Researcher: How does a nanobody grip a surface that mixes acidic loops, an arginine and the partly hydrophobic end of a helix? That is the problem posed by this site on bis(5'-nucleosyl)-tetraphosphatase [asymmetrical].

The target sequence is: MPEIREKSCGIVLVNRGENDDSEVKFLLLHYPQGHFDFAKGHIEAGETELETAARELQEETGISEIEFYEGFREKISYQFRYEGKMIYKDVYFFIAETHETNVVLSHEHQGSGWFAYEEARKKITFDQSRKVLEKAHEYLVK

The starting nanobody is: DVQLQASGGGSVQAGGSLRLSCVASQNFLKNYDVGWYRQVPGSQRERVALIRFSKITYAGSVEGRFTISRDNAKNSIYLQMNNLKPEDSAVYYCRARRLNAYWGQGTQVTVSS

Folding the sequences together gives this model.
């Protein structure tokens, strides 16, 4: 059976607020299909994973000033059939921080929001993405 | 957990200088907000200097006299304190935060007239 592998990269994007005790907030997008998830998109020829993640974030939200955190790279995987082929898709997530909280959404998205950890965990639709958030949270509490 | 060890305090006459140091137990300071705070007995702890993301901010009372810096290779945070005044006397605490805040134990700075 023909097998196609697709690779995407995304960002668990955080903002630490202006005040000493501000809660760390996570950016979620409200996708046209109705689900909440992180910004992500397909890798293009010649891009690194971090370049892909940054480009997709900028395209979807307008946010460009970010700083990636080291030592976090989490994969989710799923497969589906499309036009007689089995497609195996991996999405690699990184953590980045921004001070830019104003989101300029591409017209494809229904909305966005900055959520504290527990609210973000409840809003995320898919279990695999929720696990990525949980692992990002574990990383950040260190 | 991150453990912070502050040092460099002492006694100095007004107009003098001191350099505070704070060493972290783990190599994770790069992605932390880092800052120096000070406290006089009977008062709340006051933020003196902060590095957040790539931005540095100072309390108005120390701007132009104090400089915060960090050396990620040495897991260290510094506060260079110049032209010290008696009102700068306090216990100085370093802080590092990503989600949880970690505090140094404090180092006493005493500035005499």
């Amino acid at each position: 059976m023909p097998e196609i592998r697709e690779k995407s990269c995304g960002i668990v994007l955080v903002n630490r607020g202006e005040n000493d005790d501000s809660e760390v907030k996570f950016l979620l997008l409200h996708y046209p299909q109705g689900h909440f998830d992180f910004a992500k998109g397909h890798i293009e020829a010649g891009e690194t994973e971090l370049e892909t993640a940054a480009r997709e974030l900028q395209e979807e939200t307008g946010i460009s000033e970010i700083e990636f955190y080291e030592g976090f790279r989490e994969k989710i995987s799923y497969q589906f059939r499309y036009e007689g082929k089995m497609i195996y898709k991996d999405v690699y997530f990184f953590i980045a921080e921004t001070h830019e909280t104003n989101v300029v959404l591409s017209h494809e998205h229904q909305g966005s929001g900055w959520f504290a950890y527990e609210e973000a965990r409840k809003k995320i639709t898919f279990d695999q993405s929720r696990k990525v958030l949980e692992k990002a949270h574990e990383y950040l509490v260190k | 957990d991150v453990q912070l060890q502050a040092s460099g305090g002492g006694s100095v006459q007004a107009g003098g200088s001191l350099r505070l140091s704070c060493v972290a137990s783990q190599n994770f300071l790069k992605n932390y907000d880092v800052g120096w705070y000070r406290q006089v007995p009977g008062s709340q702890r006051e933020r003196v200097a902060l590095i957040r993301f790539s931005k540095i901010t100072y309390a108005g009372s120390v701007e132009g006299r104090f400089t915060i810096s960090r050396d990620n290779a040495k897991n260290s945070i510094y506060l260079q304190m110049n032209n010290l005044k008696p009102e700068d006397s306090a216990v100085y605490y370093c802080r590092a935060r990503r989600l949880n805040a970690y505090w140094g134990q404090g180092t006493q700075v005493t500035v005499s007239s």

Modeller: The structures are computed rather than measured, and so is every verdict on whether binding rises, falls or holds. Numbering runs sequentially along each chain, with no antibody scheme. Each mutant is built on the current lead and compared with it.

Researcher: Is binding lost with R98Y?

Modeller: Yes, predicted binding declines sharply. The binder's Arg98, in CDR3, lies against target Tyr69, Tyr139 and Leu140 and hydrogen-bonds to the backbone of Tyr139, Leu140 and Lys142. The mutant has no reliable placement. Tyrosine probably cannot replace arginine's several hydrogen-bond donors at this helix end.

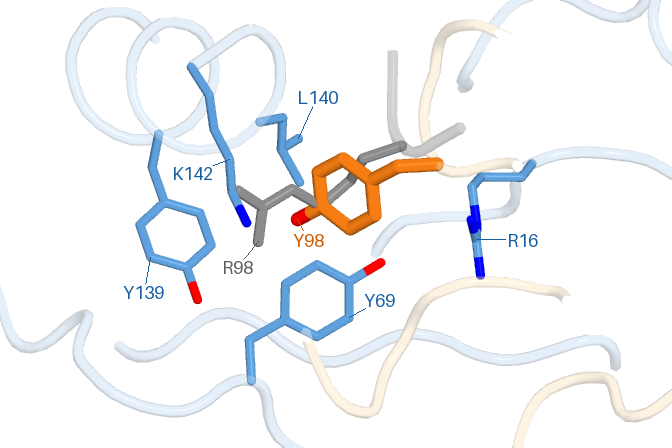
R98Y near target Tyr69, Tyr139, Leu140 and Lys142, with the old side chain gray, the new one orange and target residues blue. Only one of the repeated predictions is pictured each time, with dashes for its possible hydrogen bonds; the discussion ignores those that don't recur across predictions.

Researcher: Say whether L99F raises binding.

Modeller: It does, in the prediction. Leu99 of CDR3 sits among target Val24, His137, Leu140 and Val141. Phenylalanine keeps all of these and also reaches target Phe26, so the larger ring seems to fill this hydrophobic patch better. The mutant becomes the current lead.

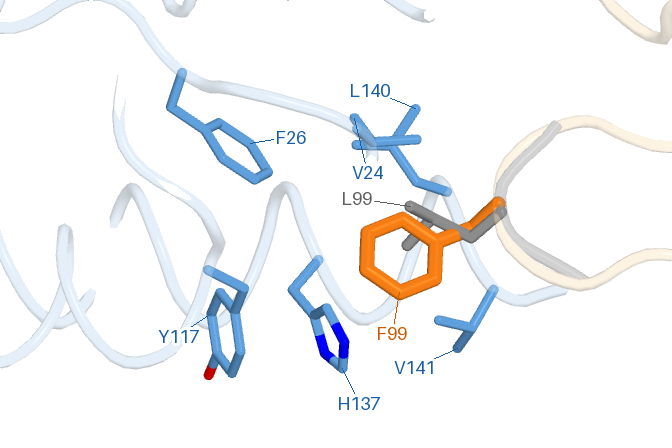
L99F among target Val24, Phe26, His137, Leu140 and Val141.

Researcher: State whether N31R is favourable or unfavourable for binding.

Modeller: Unfavourable, as modelled. Asn31 in CDR1 rests on target Tyr69 and hydrogen-bonds to target Tyr139. Arginine retains the Tyr69 contact and a backbone bond to target Arg16, and adds a salt bridge with target Glu67, but loses the Tyr139 bond. The new charge pair apparently fails to compensate, and Asn31 stays.

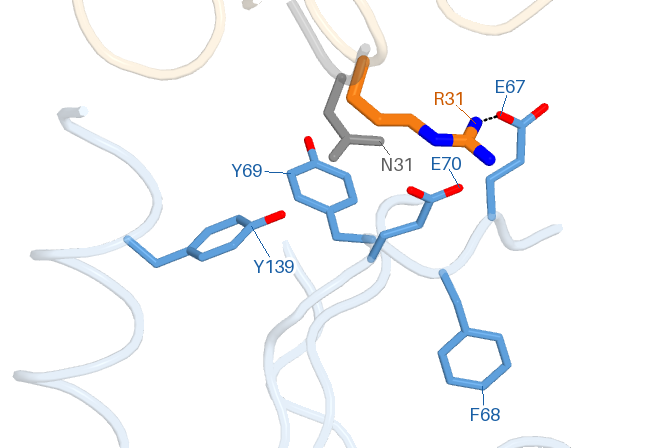
N31R beside target Glu67, Tyr69 and Tyr139.

Researcher: Tell me whether the R97Y variant gains or loses affinity for the target.

Modeller: It loses predicted affinity. Arg97 in CDR3 hydrogen-bonds to the backbone of target Ser22, and through its own backbone to target Arg16. Tyrosine keeps both bonds and adds packing against Arg16, so the contacts don't explain the decline. The neighbouring acidic loop may simply prefer a positive charge.

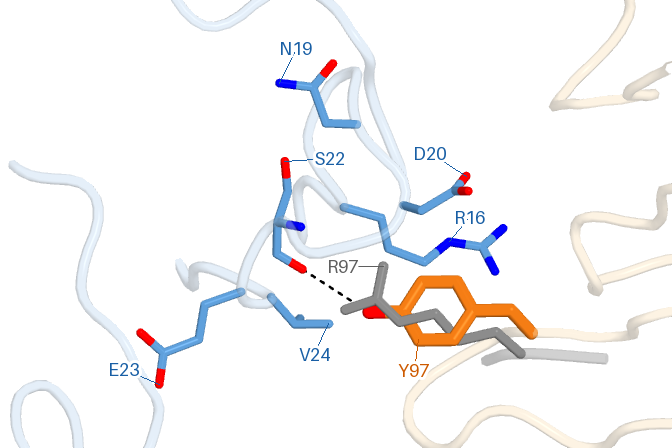
R97Y near target Arg16, Asp20 and Ser22.

Researcher: Is binding lost with R52K and N100G together?

Modeller: Yes, a large loss is predicted. Arg52 in CDR2 bonds to the backbone of target Gly17 and leans on target His99, while Asn100 in CDR3 only grazes target Val141. The mutant finds no dependable binding position. Lysine offers fewer hydrogen bonds and glycine could loosen the loop, but their effects can't be separated.

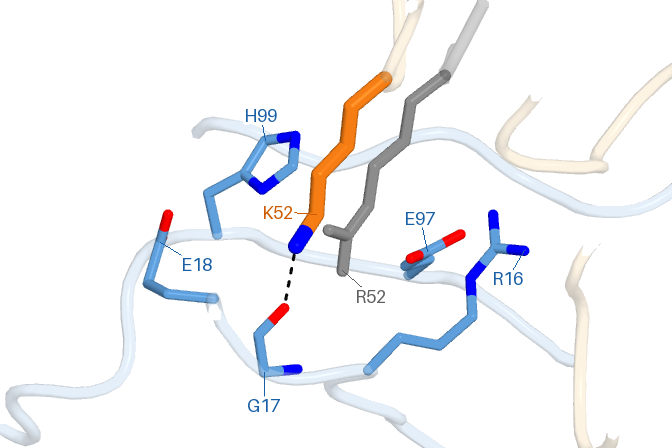
R52K near target Gly17, Glu18, Glu97 and His99.

Researcher: Say whether R95Y combined with F99L raises binding.

Modeller: It doesn't; it lowers modelled binding greatly and leaves the complex uncertain. Arg95 in CDR3 contacts target Asp20 and bonds to its backbone, so tyrosine removes a positive charge beside an acid. F99L undoes the earlier gain from the ring that reaches target Phe26. Both may contribute, and the current lead stands.

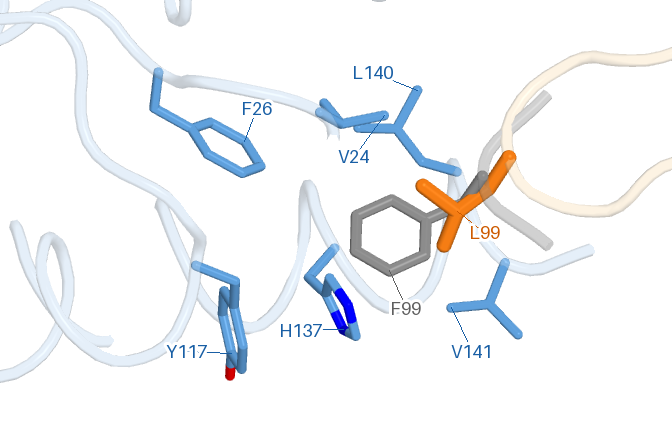
F99L among target Val24, Phe26, His137, Leu140 and Val141.

Researcher: State whether R98I is favourable or unfavourable.

Modeller: Unfavourable for predicted binding. Isoleucine still touches target Tyr69 and Leu140, but gives up arginine's packing against target Tyr139 and its bonds to the backbone of Tyr139, Leu140 and Lys142. Together with R98Y, this suggests that the position needs arginine's reach and donors as well as packing.

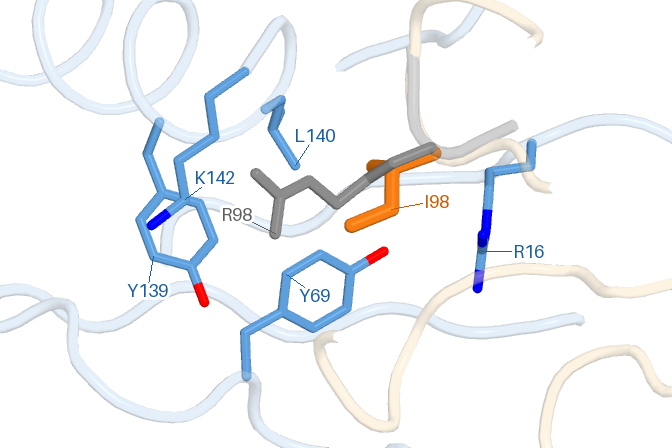
R98I near target Tyr69, Tyr139, Leu140 and Lys142.

Researcher: Does the R97N variant gain or lose affinity?

Modeller: It is expected to lose affinity. Arg97 bonds to target Arg16 and Ser22, whereas the asparagine mutant can't be placed with confidence. A large neutral residue and a small one both fall short here, which fits a preference for positive charge without proving it.

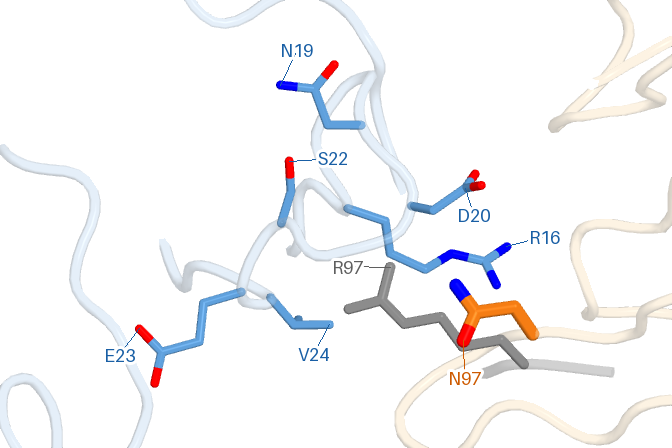
R97N near target Arg16, Asp20 and Ser22.

Researcher: Is binding lost with L29V?

Modeller: No, it's predicted to be roughly preserved. Neither leucine nor valine at this CDR1 position makes a lasting contact with the target, so shortening the side chain probably changes little at the interface. The current lead keeps Leu29.

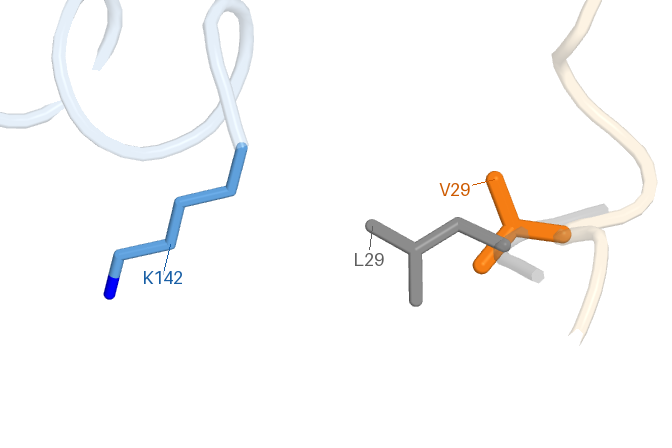
L29V shown with target Lys142.

Researcher: Say whether R95Y alone raises binding.

Modeller: It doesn't; it lowers predicted binding, though less than when paired with F99L. Tyrosine still lies against target Asp20 but lacks arginine's hydrogen bond to that residue's backbone. Losing both the bond and the complementary charge is the likely cost, so Arg95 stays.

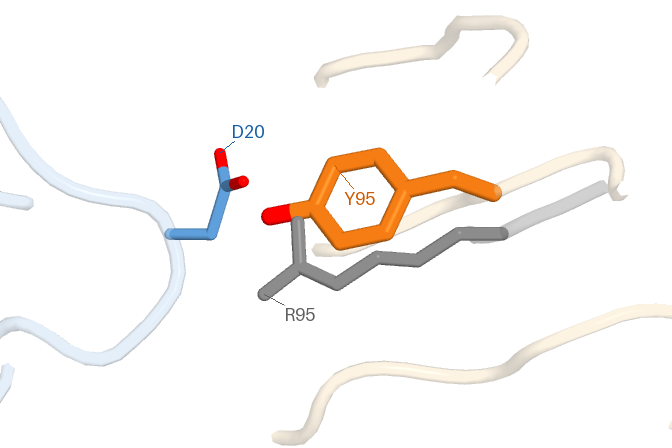
R95Y beside target Asp20.

Researcher: Is D33G favourable or unfavourable for binding?

Modeller: Favourable, the prediction says. Asp33 in CDR1 forms a salt bridge with target Arg16, while glycine only brushes Arg16 and Asp20. The binder's Arg47, in the framework, and Leu50, in CDR2, gain contact with target Asn19, Arg47 adding a hydrogen bond. Meanwhile, framework Tyr37 lets go of Asp20, and Asn31 loses its backbone bond to Arg16. Removing an acid may let the target's acidic loop settle more comfortably. This mutant is now the current lead.

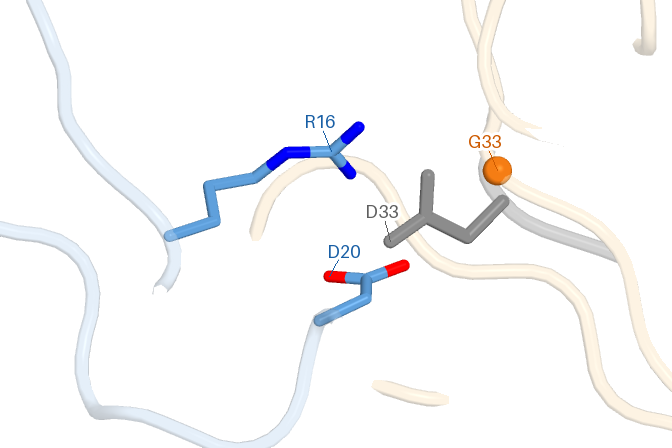
D33G near target Arg16 and Asp20.

Researcher: Tell me whether the variant with N31D and K55R gains or loses affinity.

Modeller: It gains computed affinity. Asp31 keeps asparagine's bond to target Tyr139 and packs against target Tyr69. In CDR2, Lys55 hardly reaches target Glu18 and His99, whereas Arg55 rests on His99 and hydrogen-bonds to it, as the binder's Arg52 loses its own bond there. The binder's Arg98 also gains a bond to Tyr139. Neither mutation can take the credit alone, and both enter the current lead.

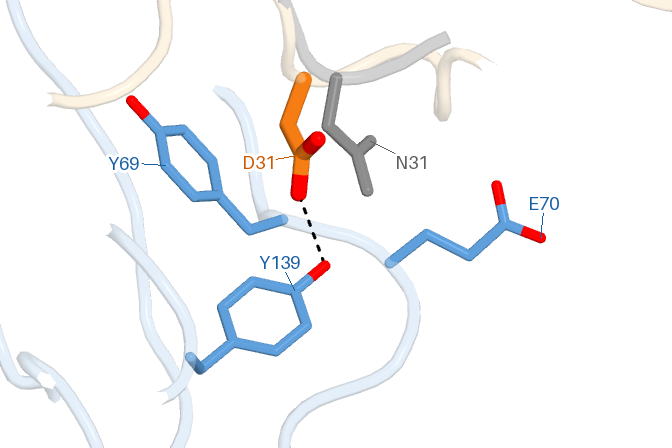
N31D beside target Tyr69, Glu70 and Tyr139.

Researcher: Is binding lost with D31L plus N100G?

Modeller: Yes, modelled binding falls steeply, and no trustworthy arrangement emerges. Leucine's side chain cannot make Asp31's hydrogen bond to target Tyr139, while Asn100 has only a glancing contact with target Val141 to lose. However, N100G appears in two poor double mutants, so an effect of glycine on CDR3 is also plausible.

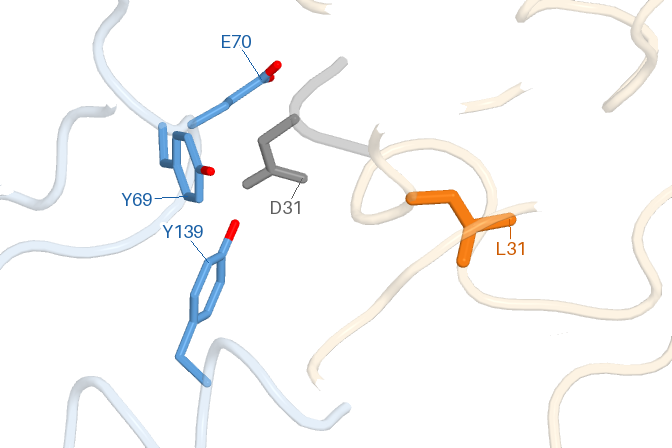
D31L, laid onto the earlier design's pose, near target Tyr69, Glu70 and Tyr139.

Researcher: Say whether K30N raises binding.

Modeller: It does, by prediction. Lys30 in CDR1 has a salt bridge with target Glu70 in the starting design, but scarcely meets it in the current lead. Asparagine has no stable target contact, so the contacts leave the gain unexplained. The mutation is carried forward.

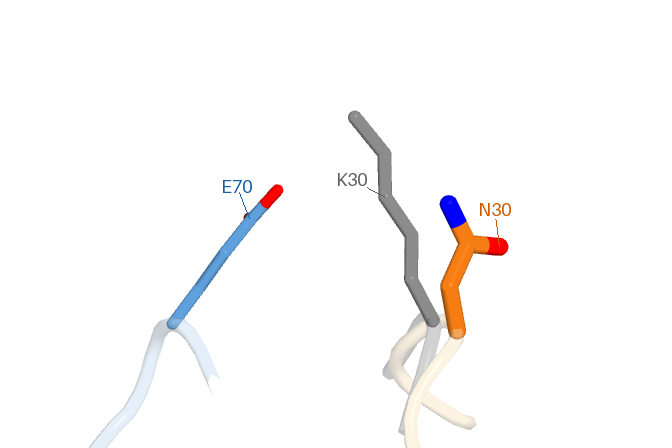
K30N shown with target Glu70.

Researcher: State whether F53M with R95D is favourable or unfavourable.

Modeller: Strongly unfavourable for predicted binding. Phe53 in CDR2 covers target Glu67, Phe68, Tyr69 and Glu97, while methionine keeps only Glu67 and Tyr69. Asp95 loses arginine's salt bridge and backbone bond with target Asp20 and may repel it. The binder shifts: Asn30 and Asp31 gain bonds to target Glu70, but Asp31 loses its backbone bond to target Arg16. Arg47 and Leu50 stop packing against target Asn19, though Arg47 bonds to its backbone. Either mutation could drive the loss.

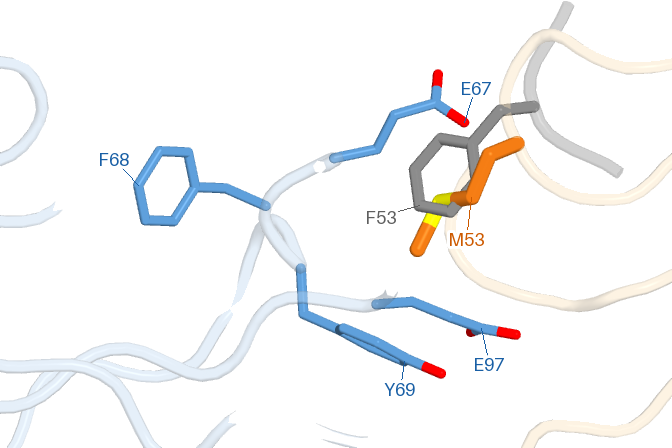
F53M beside target Glu67, Phe68, Tyr69 and Glu97.

Researcher: Which design comes out best overall?

Modeller: The one carrying K30N, N31D, D33G, K55R and L99F. It is predicted to bind far better than the start, with a confidently modelled interface.

Its sequence is: DVQLQASGGGSVQAGGSLRLSCVASQNFLNDYGVGWYRQVPGSQRERVALIRFSRITYAGSVEGRFTISRDNAKNSIYLQMNNLKPEDSAVYYCRARRFNAYWGQGTQVTVSS

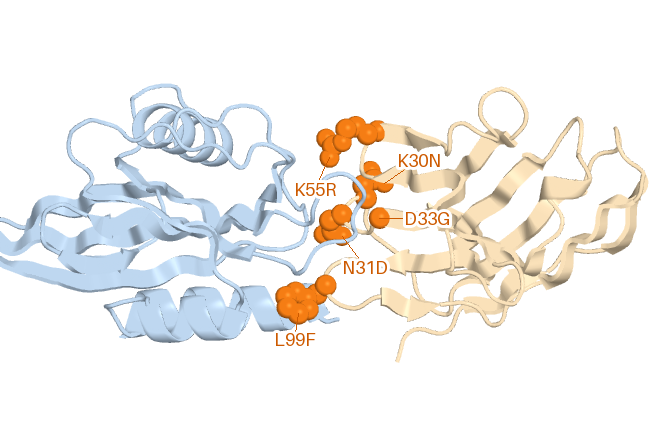
The whole final complex, with the target pale blue, the binder pale orange and side chains that differ from the start as orange spheres.

Researcher: What does this target want from a binder?

Modeller: The predictions favour a strong CDR3 hold on the target's helix end. Binder position 98 wants arginine to bond with the backbone of target Tyr139, Leu140 and Lys142. Position 99 prefers phenylalanine to leucine in the patch formed by target Val24, Phe26, His137, Leu140 and Val141.

Facing the acidic loop, they favour arginine at binder positions 95 and 97. Both form salt bridges with target Asp20 in the final model, as does the binder's Arg52. Nearby, glycine does better than aspartate at binder position 33.

A short hydrogen-bond acceptor at binder position 31 appears to suit target Tyr139, and Asn30 is favoured for unclear reasons. The binder's Phe53 supplies broad packing around target Tyr69, though the evidence for it, as for Arg52, Asp31 and Arg55, comes from paired mutations.

The predictions argue against replacing the arginines at 95, 97 and 98, and suggest caution with glycine at 100. They also warn against chasing salt bridges for their own sake: N31R adds one and fares worse, while D33G gives one up and fares better.